# Side-chain requirements for a minibinder against a Spirochaetota flavin reductase

The site considered here, on a flavin reductase from Spirochaetota, posed a twofold chemical problem. It combined a largely nonpolar helical face with a strand whose backbone offered hydrogen bonds, so a partner had to bury greasy side chains while also satisfying polar groups. All structures and outcomes below came from a predictive model rather than from measurement, and real binding may differ.

Target sequence: MSNITKDQLNRAVFEILNVMPGPGLLMLTGSDAEKENLITIGWLQFGIVWGEPTVNVFVRQSRYSYELLQKYDEFTINLLPVPTFNDVLSKCASSSGSYTNKFKDTNLTKVKSKIVNCSSIQEASMVLECKIIFKHDVSINELSDIIVNKFYTDGDYHQIITAKIINIKEK

Starting binder, 76 residues: GDDAVSEFTLTFVIPGDGIDGDDEPTTYEVVFTSRNGEWDKDSPEWQAQLARLRDVLELFWDAYERERRALEALAR

Computed backbone of the complex, before any changes:
């Protein structure tokens, strides 16, 4: 069961607006003991599903974080203040993380998360610690033609991931 | 390639309360738009969406509290 409070959730949602609508939010997944990766995400949904406060995130199937999400079931969403971190967010939106140099290229500092096993980013103003409860690979047959033509001309569909928000870490 | 998110949507799926047979969840969308990385956070449209967001968060939390209380009563 989630330990978050009303005030924590409200502050996190409003802080998302402070870091958005820049290049996006910084998602970290993997395992600190093995391999972790960063991607910038721009779409986020909140819900109450299966009795829990949840987020949905969308990760393109071509991204290295997609591979990690098939193995690990936790991630953090790291809210980085703009414009200070615009270059970092841009780099994490466009570059592959199949080699481990994103942390060196961005000078971001990994720190231990409070509840989840994957890392958080020290420079973030807030961190959502998330545990995956549902994953679905989107396919062309599930999309309207307008959406395919606008977002998927390259055939690189998203995975939709529903995760419960189990902790919110504030700076 | 990363010049801007053209639209950012916060979506809240809020369960019905079951009163008068209303079991269907309601989806609320709060939408913020940019163009080429420019945001007009002082605009009336942006401010209206902030006000809508505050209202939606109250509905969201009230629904979560209702579900939490119901689960606690069943676990008693």
């Amino acid at each position: 069961m989630s330990n978050i409070t009303k005030d924590q959730l409200n502050r996190a949602v409003f802080e998302i607006l402070n870091v958005m609508p820049g290049p996006g939010l910084l998602m970290l997944t993997g395992s600190d003991a093995e391999k972790e990766n960063l991607i910038t995400i721009g779409w986020l949904q909140f819900g109450i599903v299966w009795g829990e406060p949840t987020v949905n995130v969308f990760v393109r199937q071509s991204r290295y974080s997609y591979e990690l999400l098939q193995k690990y079931d936790e991630f953090t969403i790291n809210l980085l203040p703009v414009p200070t971190f615009n270059d970092v967010l841009s780099k994490c939106a466009s570059s592959s993380g199949s080699y481990t140099n994103k942390f060196k290229d961005t000078n971001l500092t990994k720190v231990k998360s409070k509840i989840v096993n994957c890392s958080s980013i020290q420079e973030a103003s807030m961190v959502l610690e998330c545990k995956i409860i549902f994953k679905h690979d989107v396919s062309i047959n599930e999309l309207s033609d307008i959406i395919v033509n606008k977002f998927y001309t390259d055939g690189d569909y998203h995975q939709i991931i529903t995760a419960k928000i189990i902790n919110i870490k504030e700076k | 390639g990363d010049d801007a998110v053209s639209e950012f949507t916060l979506t809240f799926v809020i369960p019905g309360d079951g009163i008068d047979g209303d079991d269907e969840p309601t989806t609320y969308e709060v939408v913020f738009t940019s163009r080429n990385g420019e945001w007009d956070k002082d605009s009336p449209e942006w401010q209206a969406q902030l006000a809508r967001l505050r209202d939606v968060l109250e509905l969201f939390w009230d629904a979560y509290e209702r579900e939490r209380r119901a689960l606690e009563a069943l676990a008693r």

In the starting model, the binder's first strand paired with the target's backbone at F46 and I48, while its helix lay against the target's helix from K6 to F14 and reached across to I48 and P53. Each candidate was made from the best design so far, the incumbent, and compared with it. All substitutions refer to the binder.

## The helix and first strand

The candidate carrying L53F ranked far worse than the starting design. In the binder's helix, L53 had packed against the target's V13 and F14, whereas the phenylalanine variant could not be placed on the target with confidence. Both side chains are hydrophobic, so the likely difficulty was shape: a rigid ring may not have fitted where the smaller, branched leucine did.

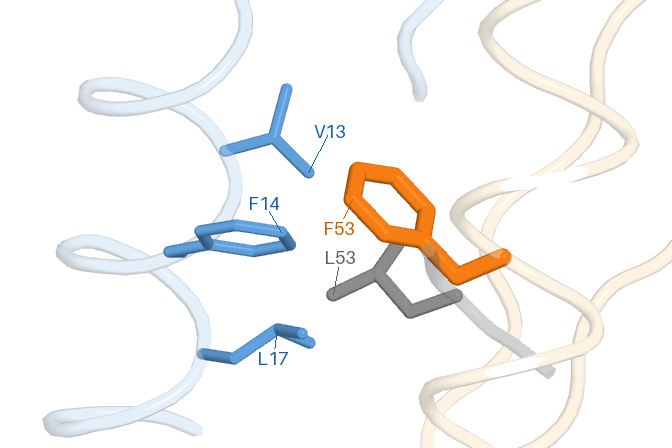
L53F beside target V13, F14 and L17, with the old side chain in gray, the new one in orange and target residues in blue. Dashes in these pictures mark polar contacts in a single prediction; the text follows the consensus of the predictions, so the two can differ.

With F8Y/L10V/F12H/Y64F, predicted binding was greatly reduced. On the binder's first strand, F8 had rested on target I16, L17 and M20, F12 had covered target V13 and F46, and L10 had only grazed the surface. Binder Y64, in the helix, had met target I48 and P53. No reliable complex emerged. Adding a hydroxyl at position 8 and a polar ring at 12 could have made burial costly, but no single substitution could be blamed.

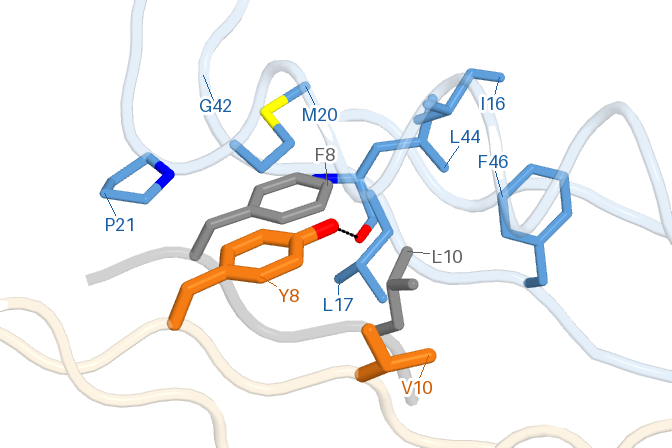
F8Y and L10V near target I16, L17, M20, P21 and F46.

L50Y/L57F/F60L/E67W, all in the helix, also ranked far worse and left the binding mode uncertain. Binder L50 had contacted target F14, and L57 had contacted N10, V13 and F14. Binder F60 had spanned target L9, F46, G47, I48 and P53, while E67 lay at the margin. The candidate put rings in place of leucines and shrank a broadly packed ring, which may have spoiled the fit despite keeping the face largely nonpolar.

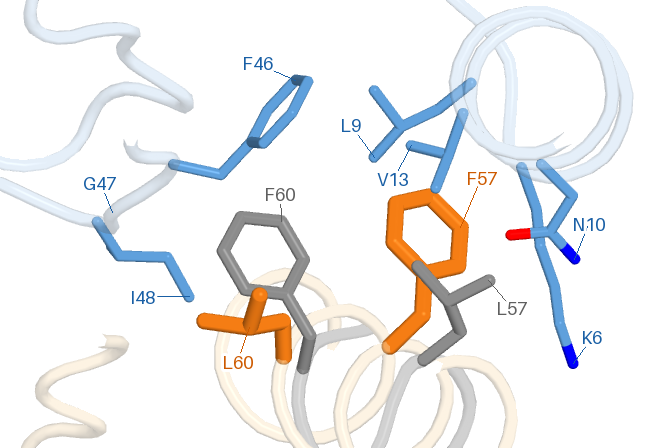
F60L and L57F, overlaid on the earlier design's pose, near target L9, N10, V13, F46 and I48.

F8M alone was expected to reduce affinity. The packing of binder F8 on target I16, L17 and M20 gave way to a model with no dependable placement. Methionine is nonpolar but flexible, and it lacks a flat face, so the result suggested that this patch favored the shape of phenylalanine as well as its hydrophobicity. The starting design remained the incumbent.

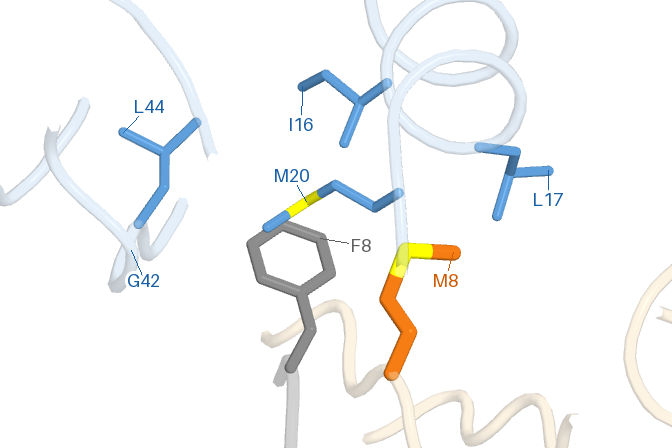
F8M beside target I16, L17 and M20.

## The strand pairing and the loop near target L17

A4R/V13T/K41R/Q49K improved predicted binding and became the incumbent. Binder T13 kept the backbone hydrogen bonds that valine had made with target F46 and I48, consistent with both residues being β-branched and suited to strands. In a binder loop, K41 had only brushed target N18, but R41 hydrogen-bonded to the backbone of target L17, on which binder L10 now also packed. Positions 4 and 49 made no persistent target contact before or after. The arginine's new bond was a plausible contributor, although its effect was not isolated.

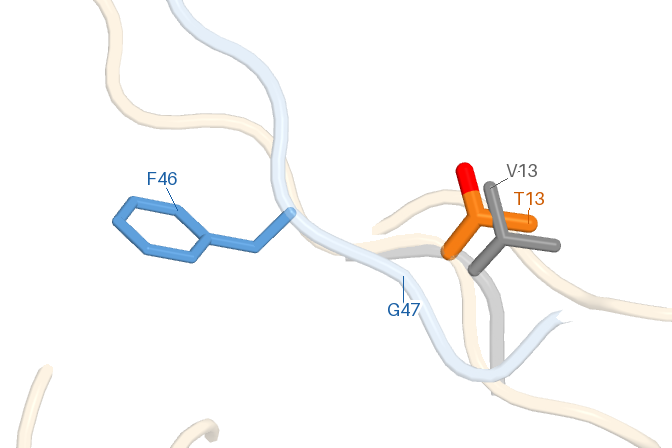
V13T next to target F46 and G47.

Predicted affinity increased again with W39Y, which was carried forward. In the incumbent, this loop tryptophan had hydrogen-bonded to the backbone of target L17 and M20 and packed on M20 and P21. Tyrosine retained the bond to M20 and the packing on P21. Meanwhile, binder F8 reached target P21, and binder R41 moved its hydrogen bond from target L17 to N18. Since position 39 itself lost contacts, the smaller ring may have helped by letting its neighbors settle.

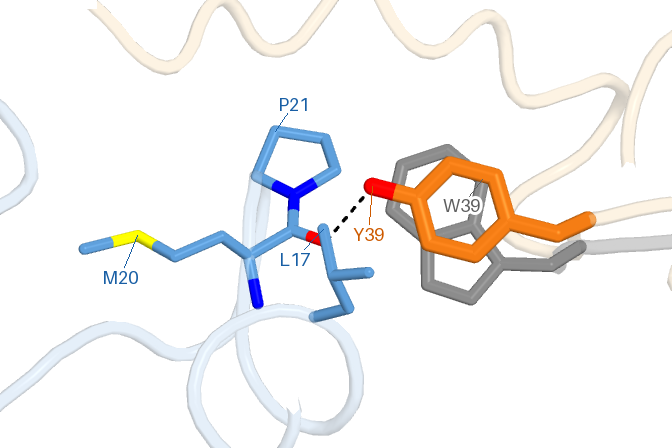
W39Y beside target L17, M20 and P21.

## The periphery and the contacts bordering it

D62A left predicted binding essentially unchanged and was not kept. Neither aspartate nor alanine at this position in the binder's helix steadily touched the target, so the lost charge apparently mattered little.

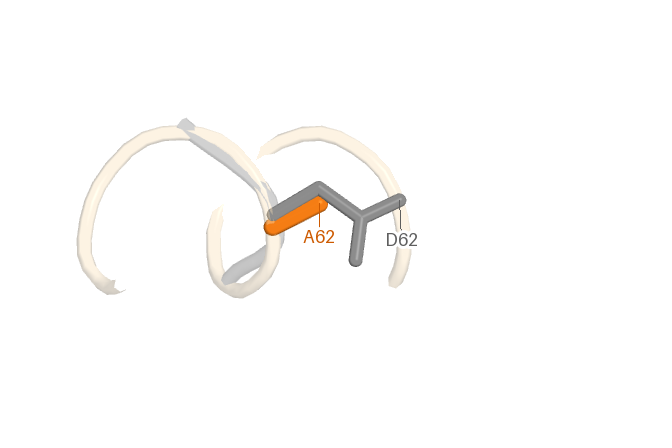
D62A, with no target residue close enough to be drawn.

For E7D/T13V/Y39W/E67K, predicted affinity decreased sharply, and the complex could no longer be modelled confidently. Binder T13 had paired with the target strand and Y39 had engaged target M20 and P21, while E7 had only skimmed target P21 and E67 had skimmed I48 and G51. Restoring tryptophan undid an earlier gain, but valine at 13 and tryptophan at 39 had both been accommodated in the starting complex. The shortened acid, the charge reversal or the combination may therefore have contributed, and the contacts did not settle which.

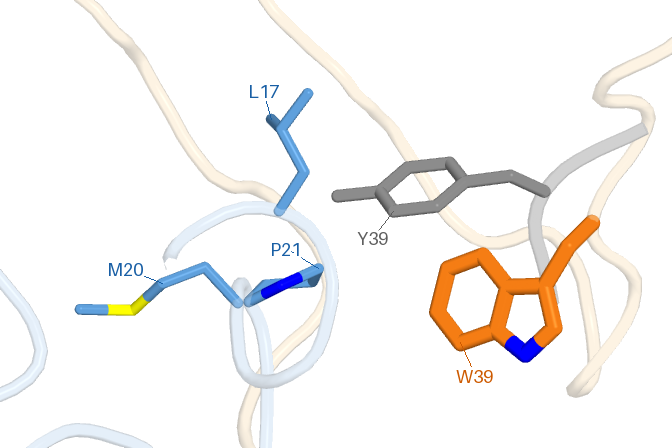
Y39W, overlaid on the earlier design's pose, near target L17, M20 and P21.

The E58D candidate ranked about level with the incumbent, which was retained. Glutamate in the binder's helix had formed a salt bridge with target K6, and aspartate preserved it. The long, flexible lysine could presumably adjust to an acid shorter by one methylene.

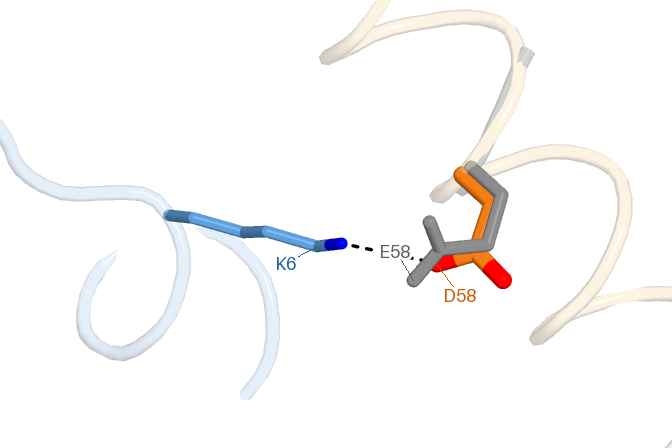
E58D opposite target K6.

D23A likewise made no appreciable difference to predicted binding and was set aside. This binder loop position had no lasting target contact in either form. Binder T11 gained packing on target Q45, but without a detectable benefit.

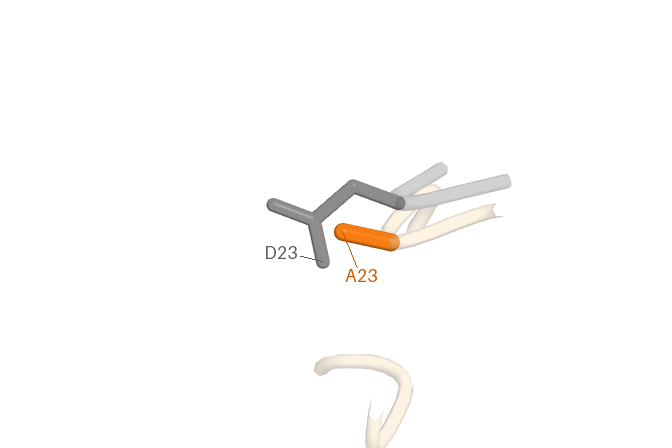
D23A, with no target residue near enough to appear.

## The nonpolar patches and their margins

F8L/F12M/P15S/R41H was expected to reduce affinity substantially. Binder F8 had covered target I16, L17, M20 and P21, and binder F12 had covered V13 and F46. In the loops, binder P15 had packed on target I48 and R41 had hydrogen-bonded to N18. The variant had no trustworthy pose. Losing the ring at position 8 echoed F8M, although the lost ring at 12, a more flexible loop at 15 and a shorter reach at 41 could each have added to the cost.

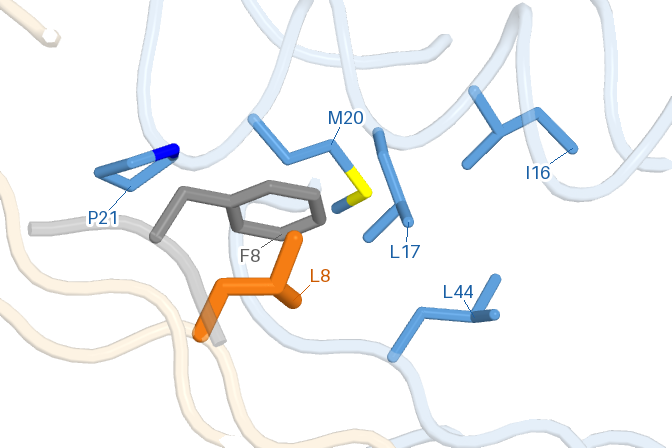
F8L beside target I16, L17, M20 and P21.

Predicted binding was effectively unchanged by E67Q, so glutamate stayed. Both side chains made only glancing contact from the binder's helix to target I48 and G51, suggesting that a negative charge was not needed at this edge.

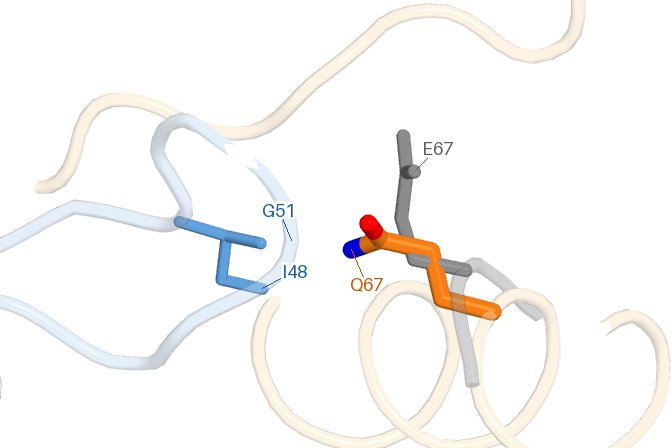
E67Q near target I48 and G51.

F32A/Y39D/L53N/F60A ranked far below the incumbent and yielded no convincing placement. Binder F32, on the second strand, had packed on target L17, and Y39 had lain on P21. Binder L53 had met target V13 and F14, and F60 had bridged the target's helix and strands. Truncating these side chains or making them small and polar probably removed much of the buried surface, and may have weakened the binder's own fold, but their individual shares remained unknown.

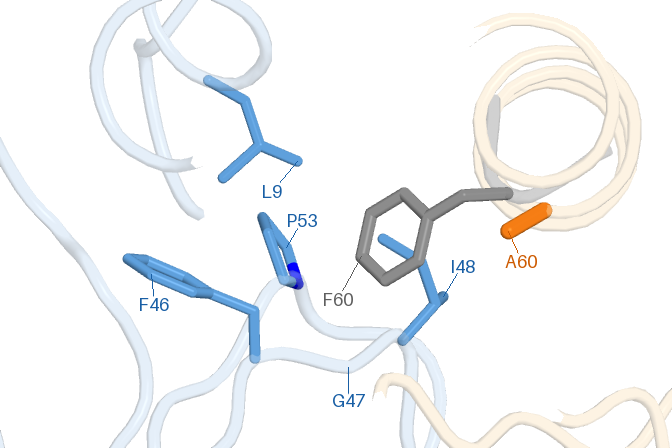
F60A opposite target L9, F46, G47, I48 and P53.

W46F was expected to enhance affinity and became the incumbent. Tryptophan in the binder's helix had packed on target L17, which phenylalanine scarcely reached. Around it, binder S34 gained packing on target P21, T11 packed on Q45, and Y39 shifted its hydrogen bond from the backbone of target M20 to that of L17. Binder F8 lost its contact with target P21, as did R54 with F14. The smaller ring may have allowed a better overall seating, though this mixed exchange did not clearly explain the gain.

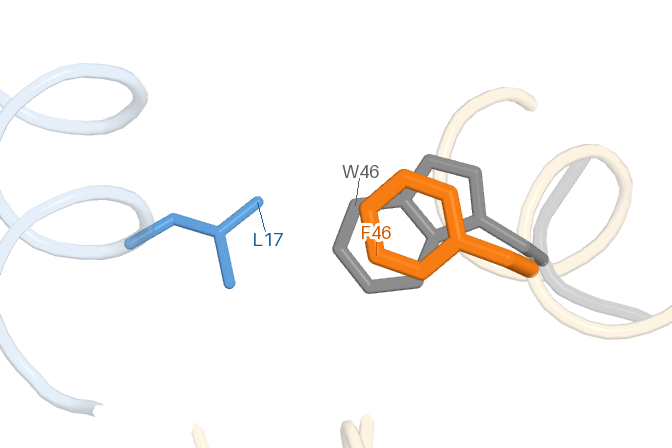
W46F beside target L17.

## The backbone at the strand edge

T13P greatly reduced predicted binding and was discarded. Binder T13 had made backbone hydrogen bonds with target F46 and I48, and with proline no confident complex was found. Proline lacks the amide hydrogen needed to donate such a bond and restricts the backbone's geometry. Because valine and threonine had both supported the pairing, its disruption was the likely cause.

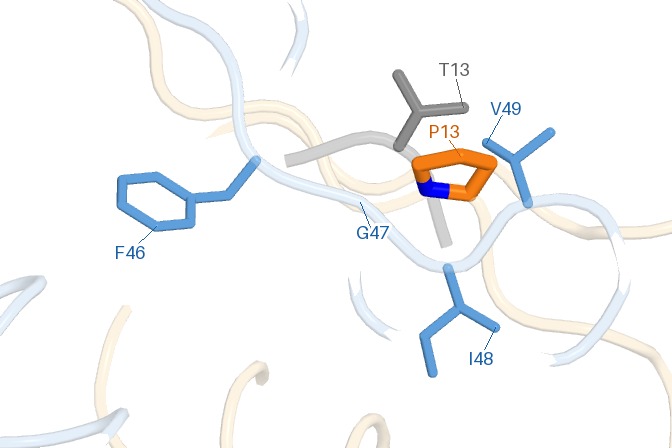
T13P alongside target F46, G47, I48 and V49.

## The interface as a whole

The best design carried A4R/V13T/W39Y/K41R/W46F/Q49K. It ranked far better than the starting design, and its interface was predicted with confidence.

Final binder: GDDRVSEFTLTFTIPGDGIDGDDEPTTYEVVFTSRNGEYDRDSPEFQAKLARLRDVLELFWDAYERERRALEALAR

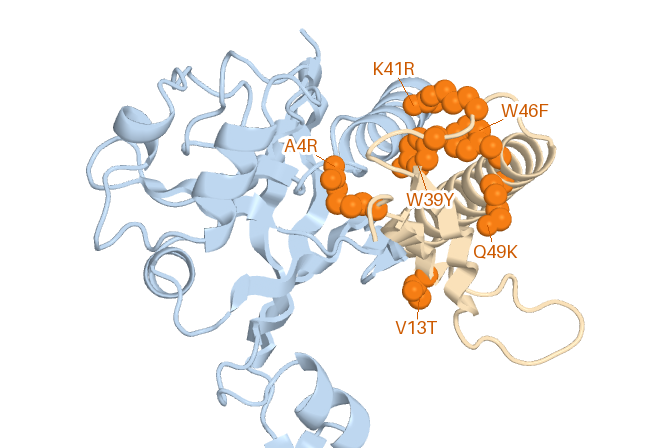
The final complex, with the target in pale blue, the binder in pale orange and the side chains that differ from the start as orange spheres.

The predictions favored a binder that paired with the backbone of target F46 and I48 through positions 11 and 13, with threonine or valine at 13. They favored phenylalanine at binder position 8, over target I16, L17 and M20, and leucine at 53, against target V13 and F14. Binder F12, F32, L50, L57, F60 and Y64 formed much of the remaining packing, but were altered only in groups, so their individual requirements were less certain. Binder P15 and W61 also packed on the target.

Near target L17 to P21, the predictions preferred tyrosine at binder position 39 and phenylalanine at 46 to tryptophan, alongside an arginine at 41 that reached target N18. Either acid at binder position 58 served target K6, and positions 23, 62 and 67 tolerated the loss of their charge. The changes to avoid, on these predictions, were proline in the paired strand, a bulky ring at 53, methionine at 8, and wholesale shrinking or added polarity across the nonpolar face.